# An antibody Fv against a thioredoxin family protein

The binder covers a patch of loops and helices on a thioredoxin family protein from Eubacteriales, where a tryptophan and a proline lie among acidic and basic side chains. All structures and binding outcomes here are predicted, not measured.

Target: MAVKQIDPKSFEAEVSRSELPVLLEFYASWCPRCAMMEDVLEQFTAEQSGRIKVYSMEEEQAAQLMEYYGVDRVPAFLAFYNGKVTGVIVGGTSKEALESMFRRK

Starting binder: VH: EVQLVESGGGLVQPGGSLRLSCAASGFTFSSYPMSWVRQAPGKGLEWVANISEEGEQTYYLDSLKGRFTISRDNAKNSLYLQMNSLRAEDTAVYYCARIDPELGFALDPWGQGTLVTVSS VL: DIQMTQSPSSLSASVGDRVTITCRASQGIDKYLAWYQQKPGKAPKLLLYAADKLQSGVPSRFSGSGSGTDFTLTISSLQPEDFATYYCQQAFDVLTTFGQGTKVEIK

In silico complex, binder last:
């Protein structure tokens, strides 16, 4: 299942006000480490359909959000619950690590 | 012909500032991320900073963050490195280089470098 | 931060020798490794990219191999013009890094 791209204009509606938990990836097109995450994210998205919304945002568009959340490299993964960041992974990761960000606390 | 030419190097006192420029020609500059790499006398290559195609994202060697700023002006086909609070250990030849997606994101071409000397 | 470790730091060899330089990444970088040659007073020159692909204009005596963490540059028959320092670089991460270099001296 393809991962939906969003832009900063959609962030408030799609992430901050989301009724479902959200996984947001920041990535760069010139980053092989980011490209290797594509299949992992597609698989996660398919498995979590209806339970977790999954988005990606290209680095050129994400600069202000990355600064705000204190993220200084890509790929980066932010877990949102009720508009609040509840988990952050910076660097390449696994589907299992992504899943662990959404376990009940 | 694809070319990169650095300028702006020179002698500067510790604590001083210097701005390096890199003029690009022979390719669509705005389509490529760019890099600065330095080499202290008698030492190896050390990556300094990378910048995205549009210049909105920058990445730095951790020890240089806050002192050095990479930027670009795509209308002028130019890459810049602003260096502040310079120290003796910043003495190096500074190279600009193009990140080429078709070459597995390797650096090609490189400029010929510009020497920065930080000394009292 | 992916560290690149080259071995050896320097070597001396005769014209015609087979020379092997290794590069080890601290974590997997797939095949996103480049090799550069630098002669004294000159800018580095790209030799190989994507671990084993030869850049245009580079003599076929240069070859590369490896993936993941362990990489090798080979010069099959060393020539006098191959006196230089060689660097590996991981291009896997936006925070790219270089090995410390290997100086090759001709006997």
């Amino acid at each position: 299942m393809a991962v939906k791209q969003i832009d900063p204009k959609s962030f408030e509606a799609e992430v901050s006000r989301s009724e479902l938990p959200v996984l947001l990836e920041f990535y760069a097109s010139w980053c092989p480490r980011c490209a290797m995450m594509e299949d992992v994210l597609e698989q996660f998205t398919a498995e979590q359909s209806g339970r977790i919304k999954v988005y990606s945002m290209e680095e050129e568009q994400a600069a202000q959000l990355m600064e705000y959340y204190g993220v200084d490299r890509v790929p980066a993964f932010l877990a949102f619950y009720n508009g609040k960041v509840t988990g952050v992974i910076v660097g390449g990761t696994s589907k299992e690590a992504l899943e662990s960000m959404f376990r009940r606390k | 012909e694809v070319q990169l030419v650095e300028s702006g190097g020179g002698l500067v006192q510790p604590g001083g500032s210097l701005r390096l420029s890199c003029a690009a020609s022979g390719f669509t500059f705005s389509s490529y991320p760019m890099s600065w790499v330095r080499q202290a006398p008698g030492k190896g290559l050390e990556w300094v900073a990378n910048i995205s195609e549009e210049g909105e994202q920058t990445y730095y060697l951790d020890s240089l963050k806050g002192r050095f700023t990479i930027s670009r002006d795509n209308a002028k086909n130019s890459l810049y490195l602003q260096m502040n609070s310079l120290r003796a250990e910043d003495t190096a030849v500074y190279y600009c280089a193009r990140i080429d997606p078709e070459l597995g994101f390797a650096l090609d071409p490189w400029g010929q470098g510009t020497l920065v000397t930080v000394s009292s | 931060d992916i560290q690149m470790t080259q071995s050896p730091s320097s070597l001396s060899a005769s014209v015609g020798d087979r020379v092997t330089i290794t590069c080890r990444a601290s974590q997997g970088i797939d095949k996103y490794l480049a090799w550069y040659q630098q002669k004294p007073g000159k800018a580095p020159k790209l030799l190989l990219y994507a671990a084993d692909k030869l850049q245009s204009g580079v003599p076929s005596r240069f070859s590369g191999s490896g993936s993941g963490t362990d990489f090798t540059l080979t010069i099959s028959s060393l020539q006098p013009e191959d006196f230089a320092t060689y660097y590996c670089q991981q291009a896997f991460d936006v925070l790219t890094t270089f090995g410390q270099g290997t100086k090759v001296e001709i006997k």

Binder residues carry H: (heavy) or L: (light), target residues have no prefix, and numbering is sequential along each chain. Each variant is made from, and compared with, the parent sequence, meaning the best design so far.

## L:D93L

Introduced into CDR-L3, L:D93L gives a predicted affinity that is severely compromised. L:Asp93 forms a salt bridge with Arg33, which leucine cannot do. That loss may explain why the variant has no reliable docking.

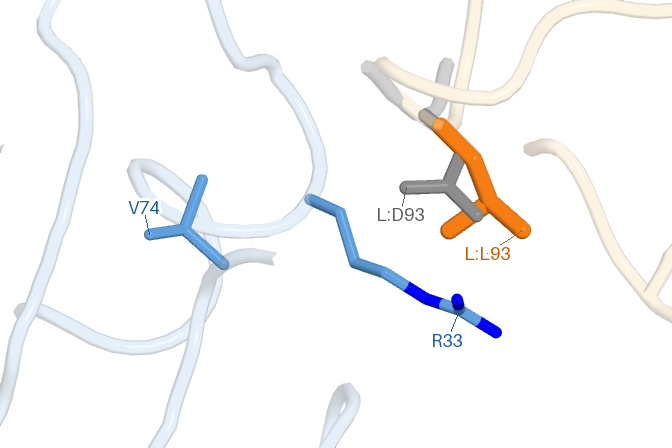
L:D93L overlaid on the parent pose near Arg33 and Val74, with the old side chain gray, the new orange and target residues blue. Here and below, any dashes link polar atoms that lie close in one sampled model; the description keeps to bonds found in a majority of the models.

## H:S52N

The H:S52N swap seems to hurt predicted binding badly. In CDR-H2, H:Ser52 hydrogen-bonds to Glu60. With asparagine the binder's placement becomes uncertain, perhaps because the larger side chain crowds that glutamate.

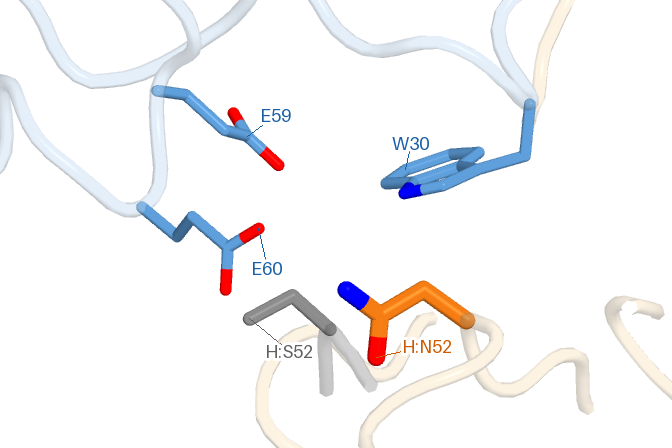
H:S52N beside Trp30, Glu59 and Glu60.

## L:F92N/V94I

Introducing L:F92N/V94I is expected to lower binding sharply. In CDR-L3, L:Phe92 lies against Pro32, Arg33 and Met36, while L:Val94 meets Trp30, Cys31 and Val74. No convincing complex forms; lost aromatic surface, added bulk or both could be responsible.

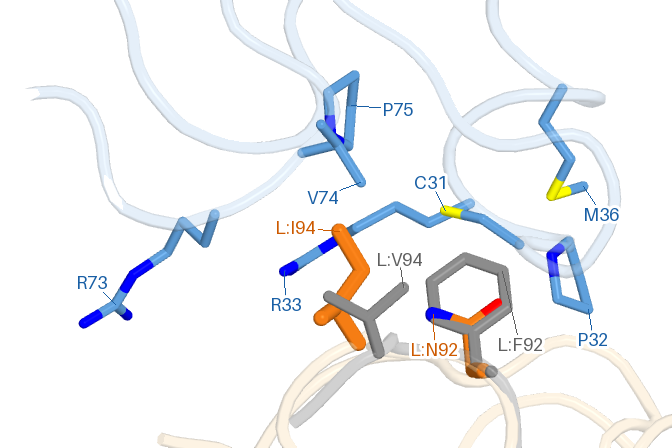
L:F92N/V94I overlaid on the parent pose near Pro32, Arg33, Met36 and Val74.

## L:V94T

L:V94T gives an improved computed affinity. Threonine keeps valine's branched shape and its contacts with Trp30 and Cys31, but drops Val74. The contacts do not explain the gain. This variant becomes the parent sequence.

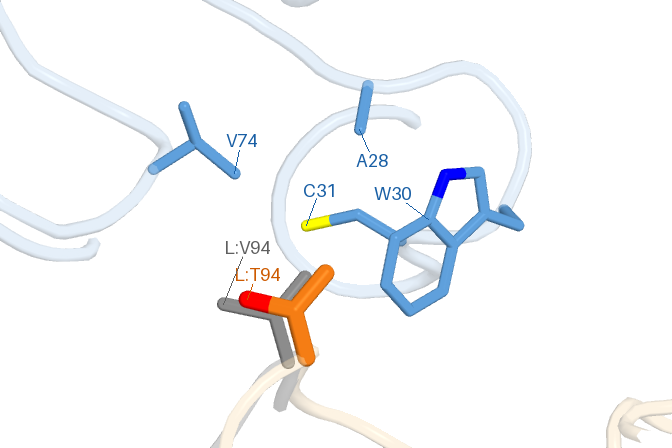
L:V94T beside Trp30, Cys31 and Val74.

## H:G55L/Y59V

This CDR-H2 pair seems to do great harm to modelled binding. H:Gly55 only grazes Glu60, whereas H:Tyr59 rests against Trp30, Arg73 and Val74 and hydrogen-bonds to Glu59. The variant cannot be placed reliably, and neither swap can be singled out.

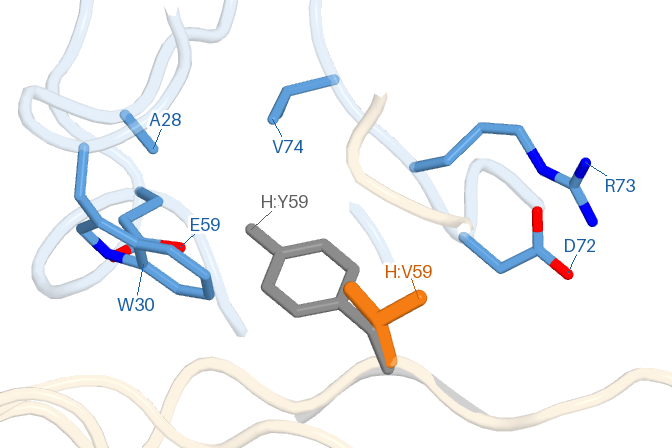
H:Y59V overlaid on the parent pose near Trp30, Glu59 and Arg73.

## H:E54H/L:T94V

Introducing these swaps is predicted to lower binding greatly. H:His54 keeps the backbone hydrogen bond to Glu60 and removes a like charge, and L:Val94 regains Val74. However, H:Glu53 loses its backbone bond to Glu60, and H:Tyr59 loses Val74. Undoing the helpful threonine probably contributes, but histidine's share is unknown.

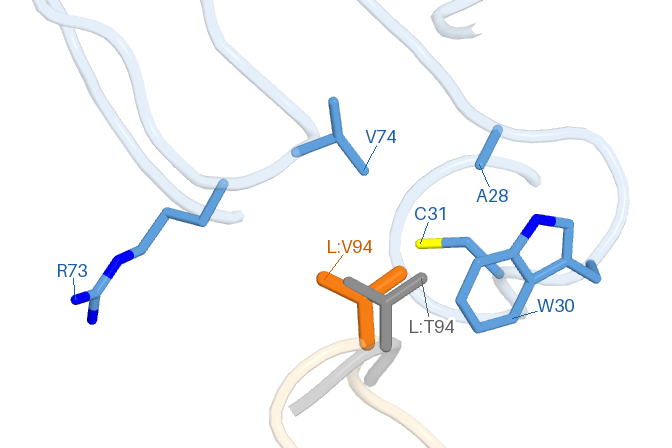
L:T94V beside Trp30, Cys31 and Val74.

## L:D93T

With L:D93T, predicted affinity is heavily compromised. The Arg33 salt bridge is no longer possible, and docking is uncertain. Polar threonine fares like nonpolar leucine, suggesting that the negative charge is what matters.

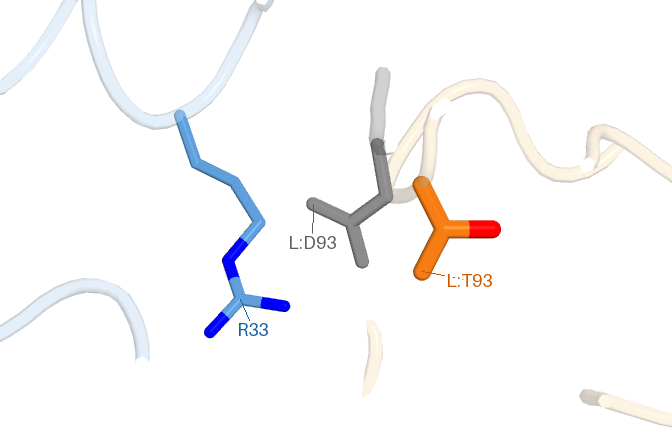
L:D93T beside Arg33.

## H:Y59E

The H:Y59E swap seems to hurt computed binding severely. No dependable pose emerges. Glutamate removes the ring that lies against Trp30 and would put a negative charge near the target's Glu59, both plausible costs.

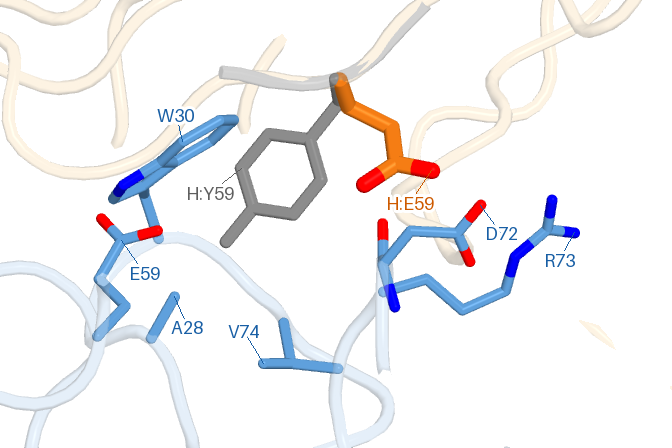
H:Y59E overlaid on the parent pose near Trp30, Glu59 and Asp72.

## H:Y59M/L:Q27P

Introducing this pair is expected to weaken binding drastically. Methionine lacks tyrosine's hydroxyl for bonding to Glu59, and proline in CDR-L1 cannot reproduce the hydrogen bond from L:Gln27 to Arg33. Either could account for the poorly defined complex.

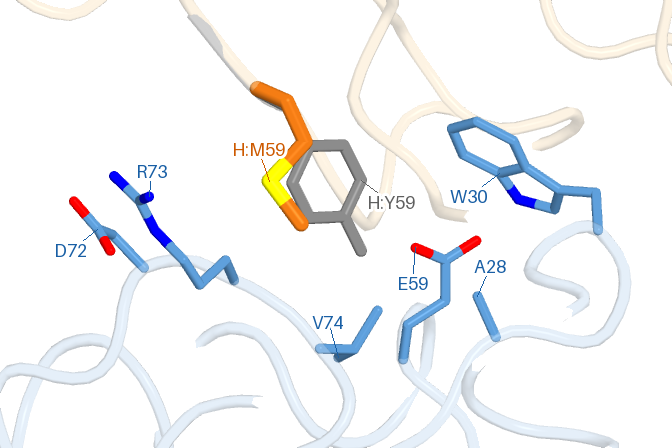
H:Y59M overlaid on the parent pose near Trp30, Glu59 and Val74.

## H:Y59H

Introduced alone, H:Y59H gives a far poorer modelled affinity. Histidine is aromatic and can hydrogen-bond, yet the binder finds no clear position. Its shorter side chain may be unable to reach Glu59 while covering Trp30.

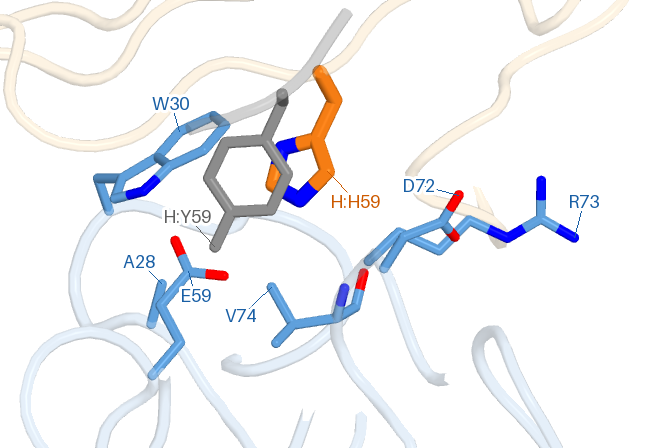
H:Y59H beside Trp30, Glu59 and Arg73.

## L:Y32L

The L:Y32L swap appears very damaging to predicted binding. In CDR-L1, L:Tyr32 sits against the target's Pro32, and aromatic rings generally pair well with proline. Leucine lacks that flat face, which may be why docking becomes unreliable.

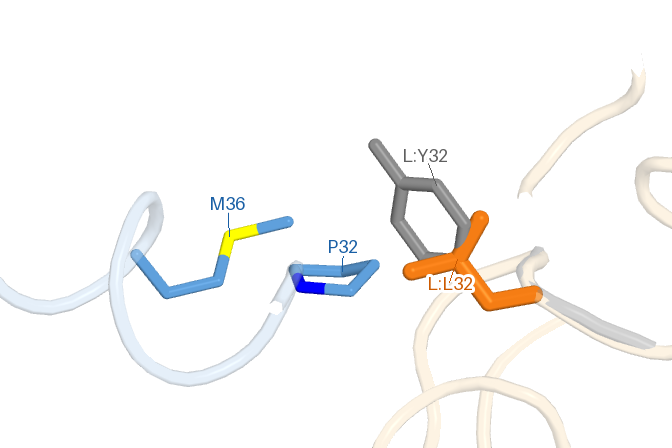
L:Y32L overlaid on the parent pose near Pro32 and Met36.

## L:L95G

Introducing L:L95G is predicted to lower binding. In CDR-L3, L:Leu95 leans on Arg73, whereas glycine holds no lasting contact. The effect seems to spread: H:Tyr59 trades Val74 for Asp72, and L:Thr94 trades Cys31 for Val74.

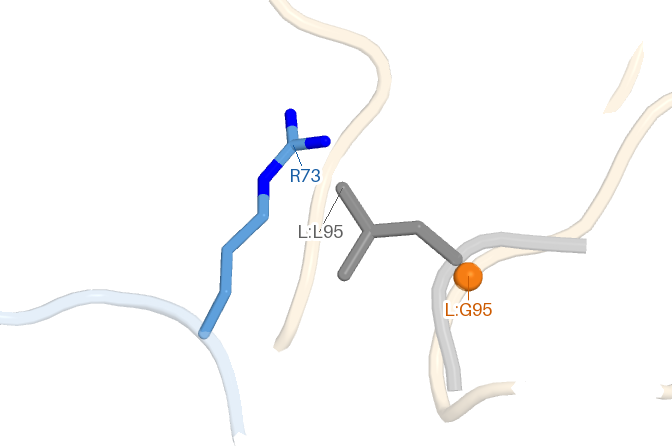
L:L95G beside Arg73.

## H:F105W

Placed in CDR-H3, H:F105W gives a greatly reduced computed affinity. H:Phe105 fits against Trp30 and Pro32. Tryptophan yields no trustworthy complex, suggesting that its larger ring system does not fit there.

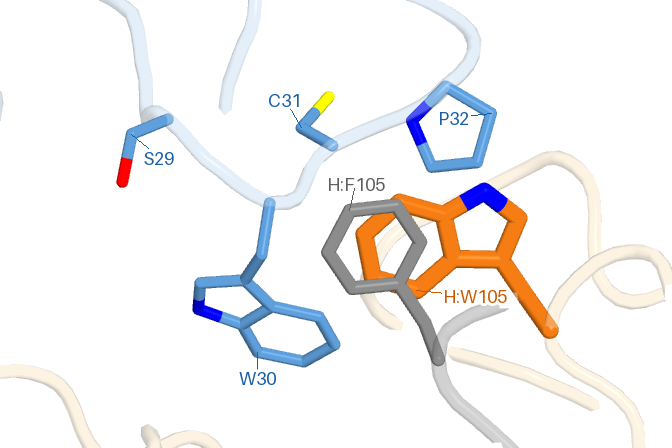
H:F105W beside Trp30, Cys31 and Pro32.

## H:Y59L

The H:Y59L swap seems to hurt modelled binding badly. Leucine offers neither a ring for Trp30 nor a hydroxyl for Glu59, and the pose is uncertain. Together, the replacements at this position suggest that tyrosine's shape and hydrogen bond work as a unit.

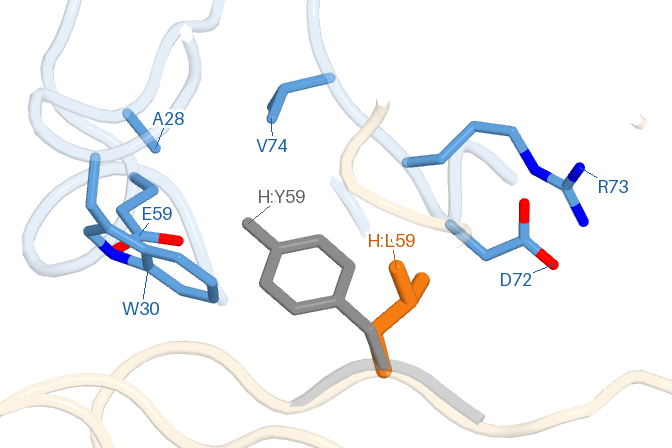
H:Y59L overlaid on the parent pose near Trp30, Glu59 and Val74.

## H:G55K

Introducing H:G55K is expected to cut binding steeply. Lysine, like glycine, merely brushes Glu60, but H:Tyr59 loses Val74 and L:Thr94 loses Cys31. These shifts hardly explain so large a drop; the loop may need glycine's backbone freedom.

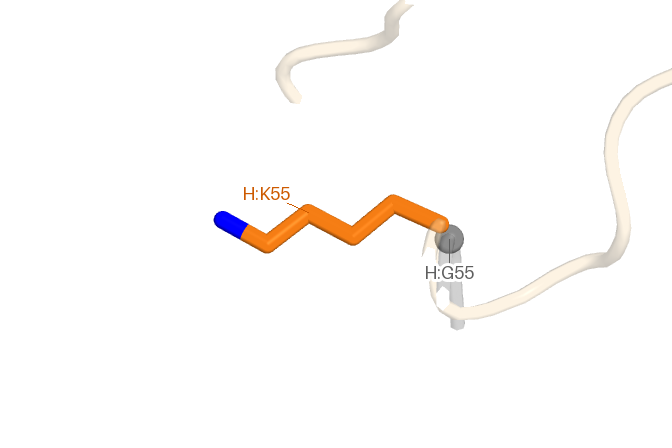
H:G55K, with no target residue close enough to draw.

## H:E53P

Introduced into CDR-H2, H:E53P gives an improved predicted affinity. H:Glu53 makes a backbone hydrogen bond to Glu60 but holds its negative charge near both Glu59 and Glu60. Proline only skims these and Trp30, so relief of repulsion probably outweighs the lost bond. The swap joins L:V94T in the parent sequence.

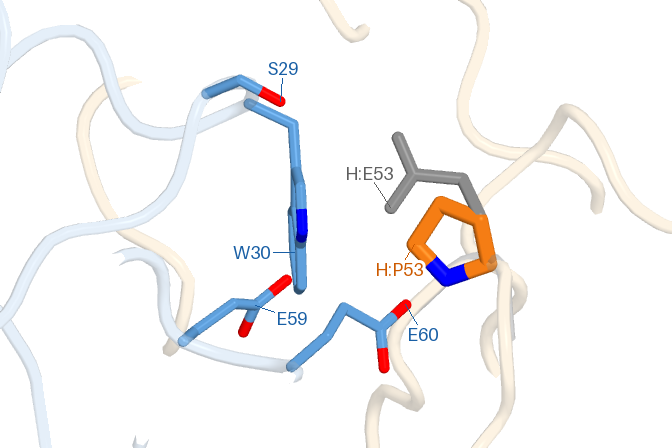
H:E53P beside Trp30, Glu59 and Glu60.

## H:S52G/E54K

This pair seems to do little to computed binding. H:Gly52 gives up serine's hydrogen bond to Glu60, while H:Lys54 removes a like charge and keeps its backbone bond. Glu60 also gains a backbone bond from H:Gly55 and contact with H:Gln57. Gains and losses may cancel, and neither swap is carried forward.

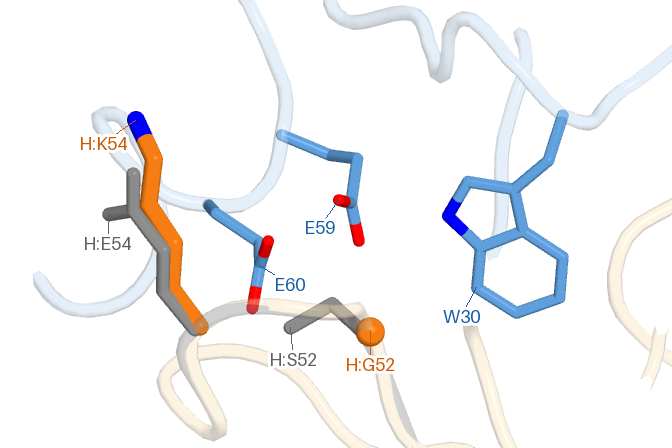
H:S52G/E54K beside Trp30, Glu59 and Glu60.

## H:E54K/Q57R

Introducing H:E54K/Q57R is predicted to raise binding. H:Arg57 keeps glutamine's contacts with Glu59, Ala63 and Met66, adding a salt bridge to Glu59 and a hydrogen bond to the Asp72 backbone. H:Lys54 removes a negative charge near Glu60.

Elsewhere, the H:Gly55 backbone bonds to Glu60 and H:Ser52 meets Trp30. H:Tyr59 loses Arg73, and H:Asp62 loses both its Arg73 salt bridge and its unfavorable approach to Asp72. Better charge matching is the likely benefit, though the credit belongs to the pair. Both swaps are kept.

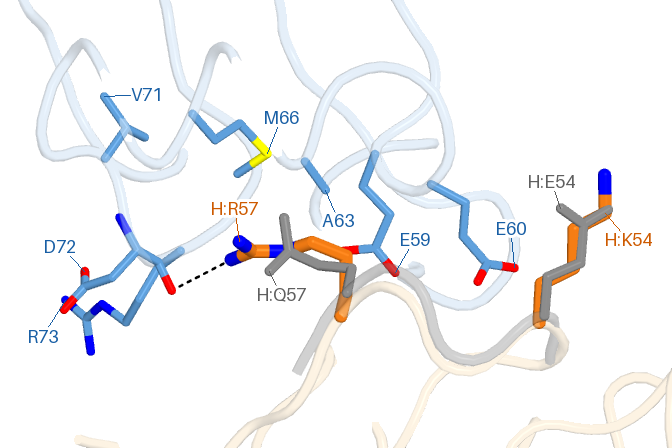
H:E54K/Q57R beside Glu59, Glu60, Met66 and Asp72.

## What the target wants

The best design combines L:V94T with H:E53P/E54K/Q57R. It is predicted to bind far better than the start, through a confidently modelled interface.

Final binder: VH: EVQLVESGGGLVQPGGSLRLSCAASGFTFSSYPMSWVRQAPGKGLEWVANISPKGERTYYLDSLKGRFTISRDNAKNSLYLQMNSLRAEDTAVYYCARIDPELGFALDPWGQGTLVTVSS VL: DIQMTQSPSSLSASVGDRVTITCRASQGIDKYLAWYQQKPGKAPKLLLYAADKLQSGVPSRFSGSGSGTDFTLTISSLQPEDFATYYCQQAFDTLTTFGQGTKVEIK

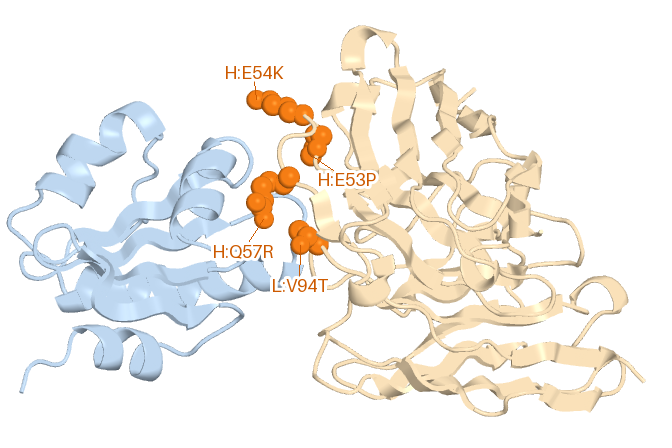
The final complex, with the target pale blue, the binder pale orange and side chains that differ from the start as orange spheres.

Around Trp30 and Pro32, the predictions favor specific aromatic side chains: H:Tyr59, whose hydroxyl also reaches Glu59, H:Phe105, L:Tyr32 and probably L:Phe92. Nearby, they prefer threonine to valine at L:94, and leucine to glycine at L:95 against Arg73.

They also favor matching charge locally. Arg33 calls for the acidic L:Asp93. Opposite Glu59 and Glu60, CDR-H2 does better with neutral H:Pro53 and the basic pair H:Lys54 and H:Arg57, while its backbone hydrogen-bonds to Glu60.

The predictions argue against replacing H:Tyr59, neutralizing L:Asp93, removing the L:Tyr32 ring, or adding bulk at H:Ser52, H:Gly55 or H:Phe105.